# Side-chain changes in a minibinder against a DUF1572 protein

The surface this binder covered was mainly one target helix, bearing tyrosines, a glutamate and a glutamine, along with nearby helices and loops. The target was a DUF1572 domain-containing protein from the Bacteroidota/Chlorobiota group, and the binder had 63 residues in three helices. All structures were computed, and every effect on binding came from a prediction model's assessment of the interface, not from measurement.

Target: MIPIPWSSGTPEAYLVGLSISKLKDDYLPRYERCLSELSDKDVWWREHETNNAVGNIILHICGNMRQWVISGVCGAADIRNRPEEFSARKSRSTAELKDLLRSTITEVCAHLERADPADFKRVRSIQSYSVTGLEALYHAVEHCSYHLGQVVYVTKLRTGKDLRFYNL

Starting binder: SMTREEAIEKAEAIAKKNEPGSFSDVLILLGMFAAENNDDGDDGEAYKFAMKLYFKLRLKYAQ

Predicted complex (target, then binder):
Amino acid sequence: MIPIPWSSGTPEAYLVGLSISKLKDDYLPRYERCLSELSDKDVWWREHETNNAVGNIILHICGNMRQWVISGVCGAADIRNRPEEFSARKSRSTAELKDLLRSTITEVCAHLERADPADFKRVRSIQSYSVTGLEALYHAVEHCSYHLGQVVYVTKLRTGKDLRFYNL
Amino acid sequence: SMTREEAIEKAEAIAKKNEPGSFSDVLILLGMFAAENNDDGDDGEAYKFAMKLYFKLRLKYAQ
Repeated sequence: MIPIPWSSGTPEAYLVGLSISKLKDDYLPRYERCLSELSDKDVWWREHETNNAVGNIILHICGNMRQWVISGVCGAADIRNRPEEFSARKSRSTAELKDLLRSTITEVCAHLERADPADFKRVRSIQSYSVTGLEALYHAVEHCSYHLGQVVYVTKLRTGKDLRFYNL
Repeated sequence: SMTREEAIEKAEAIAKKNEPGSFSDVLILLGMFAAENNDDGDDGEAYKFAMKLYFKLRLKYAQ
């Protein structure tokens, strides 16, 4: 008899594997490349007070991923303070932001690797939305890529460097 | 700065490729558009526009 791990071949398992690959191997290196070009001053730079600095965006994506994956998929307590992500000013260095992002993605991916397959079909409430764990995971991945574009833009604006993330 | 029409044109060109990573690249482009137009939050019109366009392009071009 040939053992076939049907649970490892499910659409949920495939999406989890792709999501981990995107977060760890695609988005994180690109975020880190951008952050490596930005001074402590540049990460808190904003053109207008109503804009978000790169520092705010990093805090925001970290809070979003923890809320939507660790709480939304995996059911842990939601302790996010979303307003604080946007009110922060000069609260962390570039190095601290890089460490926070890397540790957040590492932790999120570890939770996904250990997730109960049933969690992906279970409905939970996040930010007044009723979503399945799969929907929550998909949101976190999409949100991360969208905000990467904002960080890339600011990095190019502040440094003048072609980061070669697009062939447009 | 990039207009909405220019963003749509560029996003569609990326989506038409329908390659690994094309739809991630659409979202990255739309995030750049949002930042360039000073509407860089999740609760603004740029985010709503971006998600609507992204899903429309997936329905049109993704298998």

Each design was compared with its parent, the best design up to that point.

## G to F at position 31

Changing G to F at position 31, in binder helix 2, was predicted to diminish binding sharply. The glycine had sat just within reach of target Y146, G149 and Q150, and the variant could not be placed reliably. There was probably no room for a ring between the helices.

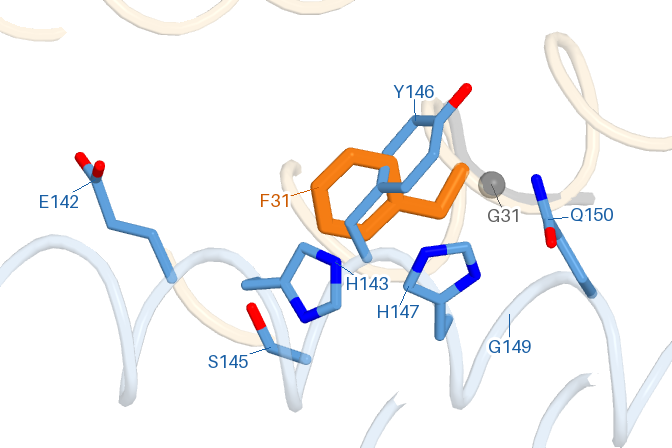
G to F at position 31, overlaid on the parent's pose near target Y146, G149 and Q150, with the old side chain gray, the new one orange and target residues blue. In every panel, a dashed line is a polar contact in that particular model; the text follows the consensus of the predictions, so the two can differ.

## Y to K at position 54

Predicted affinity increased with Y to K at position 54, in binder helix 3. The tyrosine had hydrogen-bonded to target Y138 and E142. Lysine kept the bond to Y138 and still lay against E142, now forming a salt bridge with it. Charge complementarity likely explained the gain, and this design became the parent.

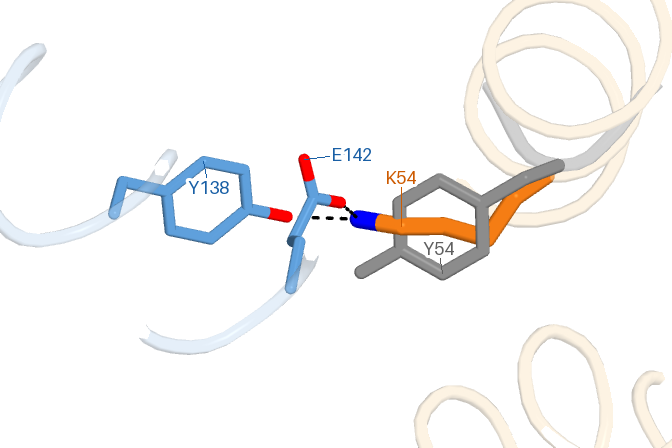
Y to K at position 54, with target Y138 and E142.

## L to F at position 27

L to F at position 27, in helix 2, was expected to reduce affinity. Leucine had rested against target E142, and the ring reached Y146 as well. However, binder M51 lost contact with Y146, and binder D43 lost its salt bridge to target R82, suggesting that the bulk disturbed the wider fit.

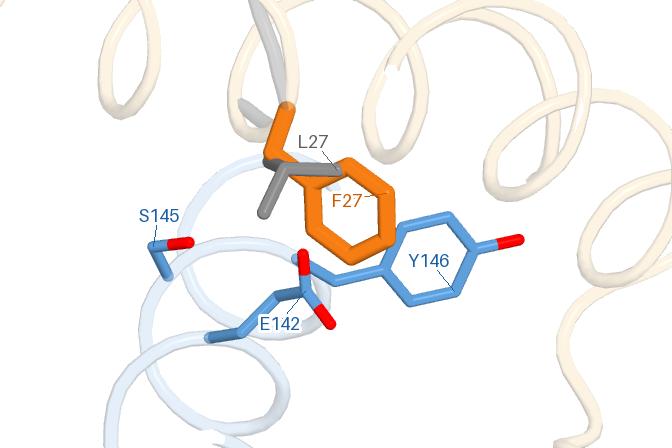
L to F at position 27, with target E142, S145 and Y146.

## E to F at position 36

With E to F at position 36, late in helix 2, predicted affinity decreased. Both side chains leaned on target Y153, so the ring found no new partner. In the binder's following loop, D40 and D42 gained contacts, but D42 lost its packing with target H60 and its hydrogen bond to H147, possibly a poor trade.

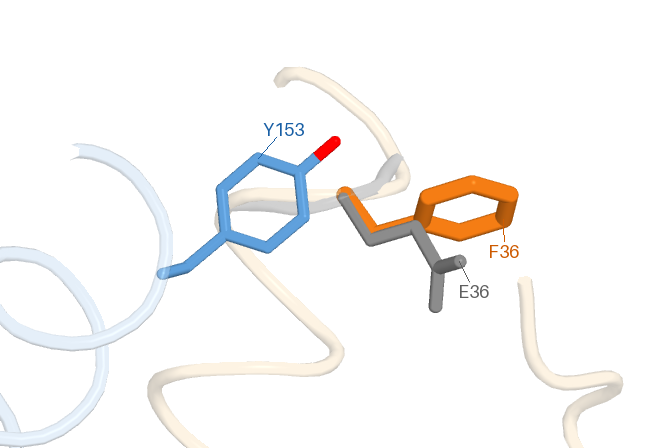
E to F at position 36, beside target Y153.

## M to I at position 32

M to I at position 32 left predicted affinity about the same. This helix 2 methionine had covered target G149, V152, Y153 and Y166. The shorter isoleucine kept all but V152, which was apparently enough. The parent retained methionine.

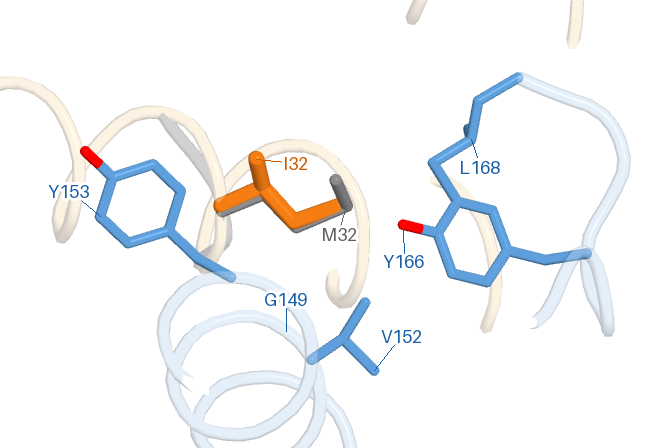
M to I at position 32, with target G149, V152, Y153 and Y166.

## E to N at position 36

Changing E to N at position 36 was expected to reduce affinity greatly. Glutamate had lain against target Y153, whereas the variant had no trustworthy binding pose. Asparagine is shorter and less suited to helices, which may have mattered, but the contacts could not settle the cause.

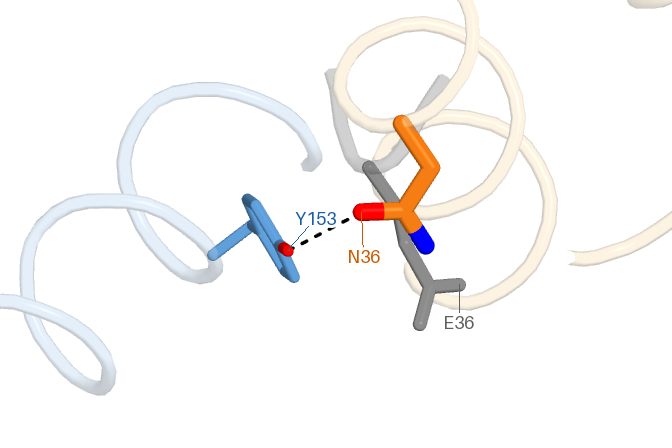
E to N at position 36, with target Y153.

## S to F at position 24

S to F at position 24, early in helix 2, was predicted to boost binding. Serine had hydrogen-bonded to target K22 and Y27. Phenylalanine instead nestled among target L18, Y138, V141 and E142, while its backbone bonded to S145. Binder D25 also gained a salt bridge to target K22, though it came near the like-charged D26. Burying the ring in a largely nonpolar patch plausibly outweighed the lost bonds, and the change was carried forward.

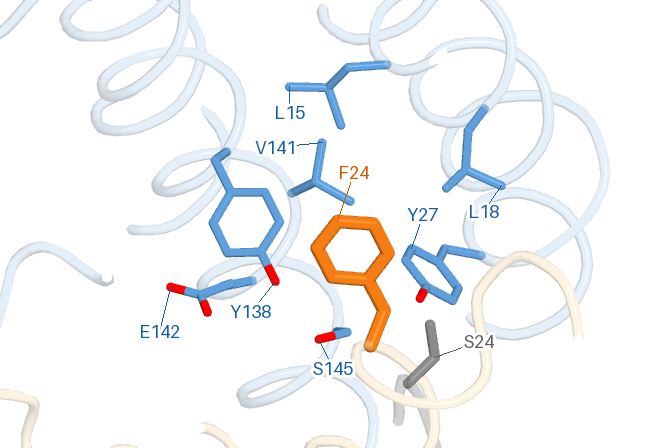
S to F at position 24, with target L18, Y27, Y138, V141 and E142.

## I to L at position 28

Predicted affinity hardly moved with I to L at position 28, in helix 2. Isoleucine had touched target Y27, S145 and L148, while leucine touched L148 and G149. This looked like an even exchange of packing, and isoleucine stayed.

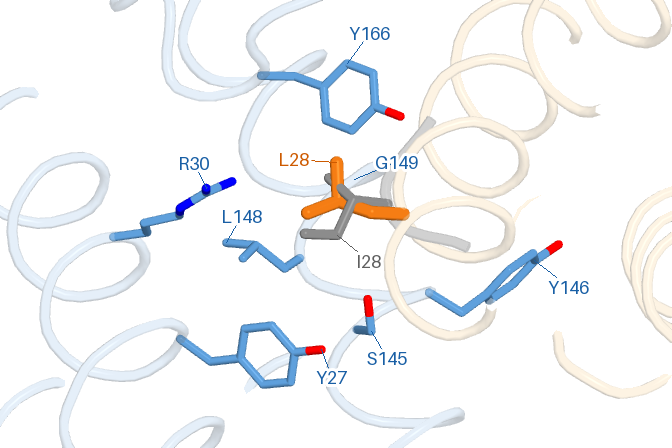
I to L at position 28, with target Y27, S145, L148 and G149.

## K to Q at position 10

K to Q at position 10, in helix 1, was expected to leave affinity much as it was. Lysine had rested on target L168, and glutamine found no lasting partner, so that contact probably contributed little. The change was not kept.

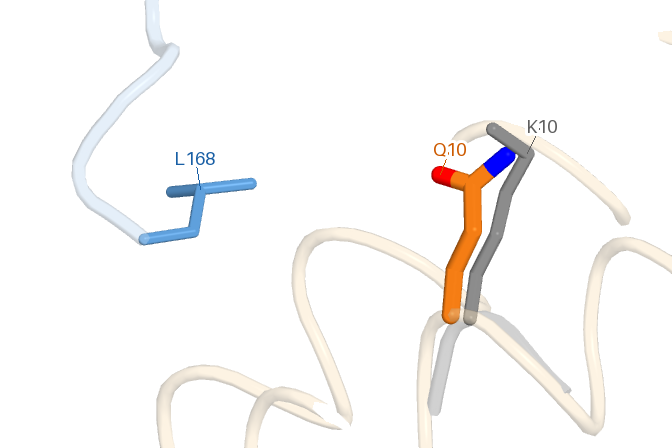
K to Q at position 10, near target L168.

## K to R at position 10

Changing K to R at position 10 made no clear difference to predicted binding. Arginine hydrogen-bonded to the backbone of target L168, but binder D25 lost its salt bridge and binder I28 lost some packing. These effects may have cancelled, and lysine remained.

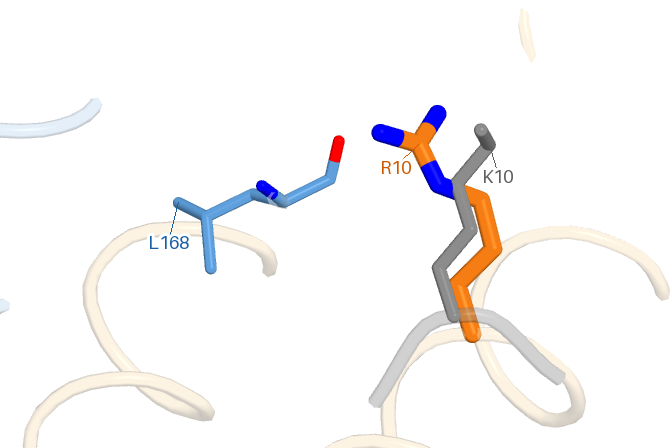
K to R at position 10, near target L168.

## P to F at position 20

Predicted affinity decreased steeply with P to F at position 20, in the loop before helix 2. Proline had only grazed target Y14, L18 and K22. The new ring settled against Y14, but binder F24 lost its contact with L18 and its backbone bond to S145. The rigid proline may have helped hold F24 in place.

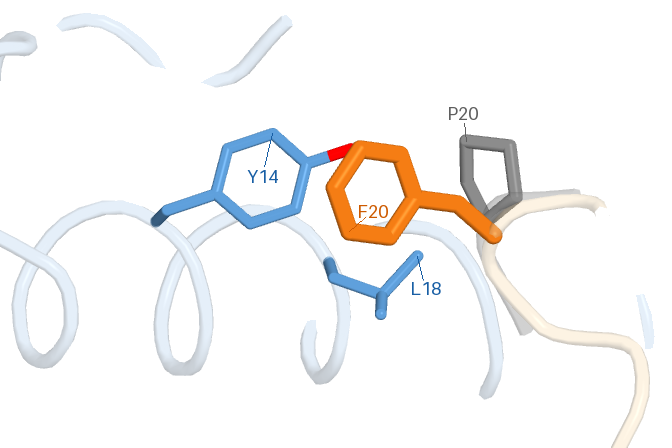
P to F at position 20, with target Y14 and L18.

## F to H at position 24

F to H at position 24 was predicted to diminish binding. Histidine still met target V141 and E142 but lost L18, Y138 and the backbone bond to S145. Together with the serine comparison, this suggested that the patch preferred a large hydrophobic ring to a smaller, polar side chain.

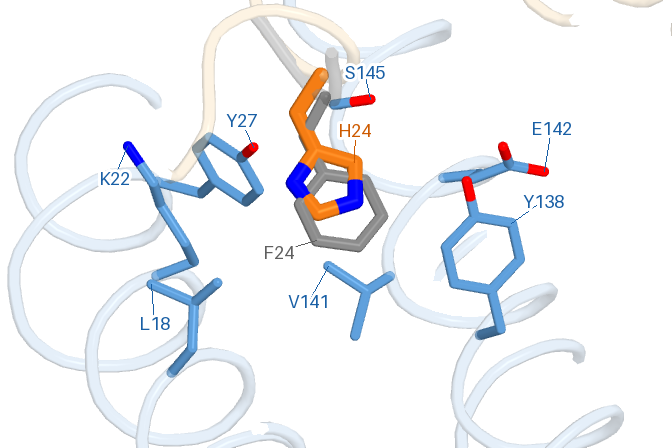
F to H at position 24, with target L18, Y138, V141 and E142.

## A to V at position 34

A to V at position 34, in helix 2, was expected to reduce affinity. Alanine had lightly brushed target Y146 and Q150. Valine pressed against Y146, but binder N38 lost target H48, and binder D40 lost contacts with N51 and N52. The branched side chain may have nudged that end of the binder away.

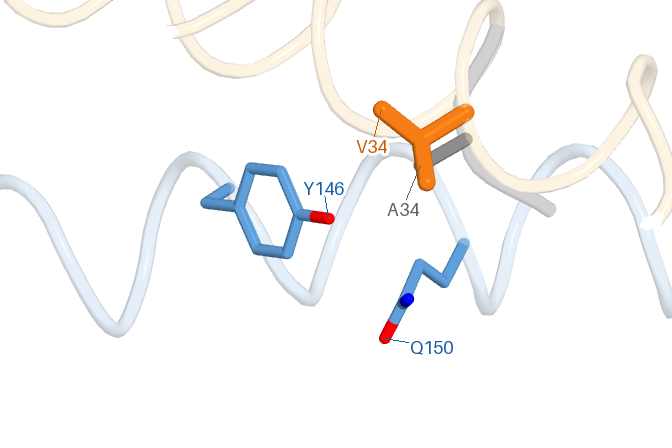
A to V at position 34, with target Y146 and Q150.

## D to L at position 40

Changing D to L at position 40, in the loop between helices 2 and 3, was expected to enhance affinity. Aspartate had touched target N51 and hydrogen-bonded with N52 and Q150. Leucine packed against N52, I57 and Q150 and bonded to N52 through its own backbone, while the backbones of binder D39 and G41 bonded to Q150. The loop seemingly gained nonpolar burial while still satisfying its polar neighbours. This design became the parent.

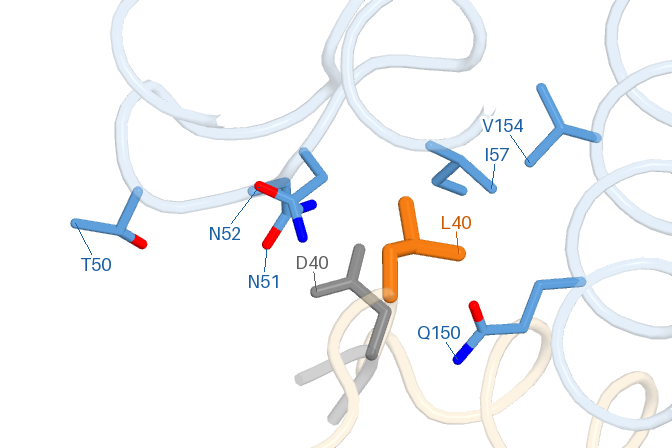
D to L at position 40, with target N51, N52, I57 and Q150.

## I to M at position 28

With I to M at position 28, predicted affinity was essentially unchanged. Methionine kept target L148 and exchanged S145 for Y166. The site appeared to accept several similarly sized hydrophobic residues, and isoleucine was retained.

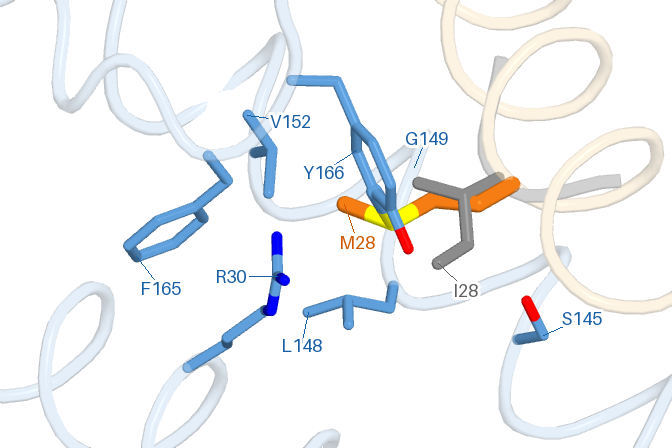
I to M at position 28, with target S145, L148 and Y166.

## L to Y at position 27

L to Y at position 27 was predicted to diminish binding severely. Tyrosine kept leucine's contacts with target E142 and Y146, reached S145 and hydrogen-bonded to E142, so the contacts alone did not explain the drop. Since phenylalanine had also fared poorly, aromatic rings may have been too bulky here.

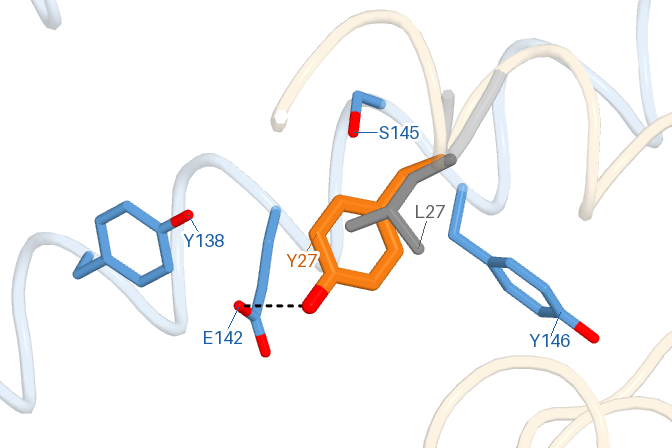
L to Y at position 27, with target E142, S145 and Y146.

## The resulting design and the target's preferences

The best design combined Y to K at position 54, S to F at position 24 and D to L at position 40. Its interface was confidently modelled, and its predicted binding was far better than at the start.

Final binder: SMTREEAIEKAEAIAKKNEPGSFFDVLILLGMFAAENNDLGDDGEAYKFAMKLKFKLRLKYAQ

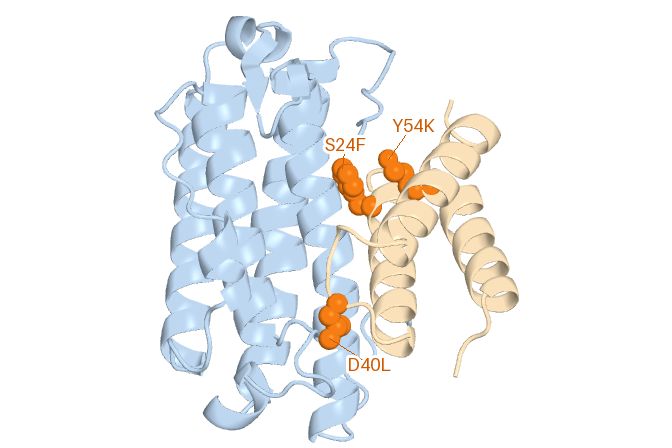
The final complex, with the target pale blue, the binder pale orange and the changed side chains as orange spheres.

The predictions favored a hydrophobic anchor near each end of binder helix 2: phenylalanine at 24 against target L18, Y138 and V141, and leucine at 40 against target I57. Between them, they favored leucine at 27 and glutamate at 36, and tolerated similar nonpolar side chains at 28 and 32. A positive charge at 54 suited target E142. Binder D42 near target H60, H143 and R82, and binder Y47 and A50 on target Y146, completed the core contacts but were never varied.

The predictions disfavored enlarging binder G31 or A34, placing aromatic rings at 20, 27 or 36, and using asparagine at 36 or a polar residue at 24. Extra contacts at the changed position were not enough, and they often came with losses elsewhere along the interface.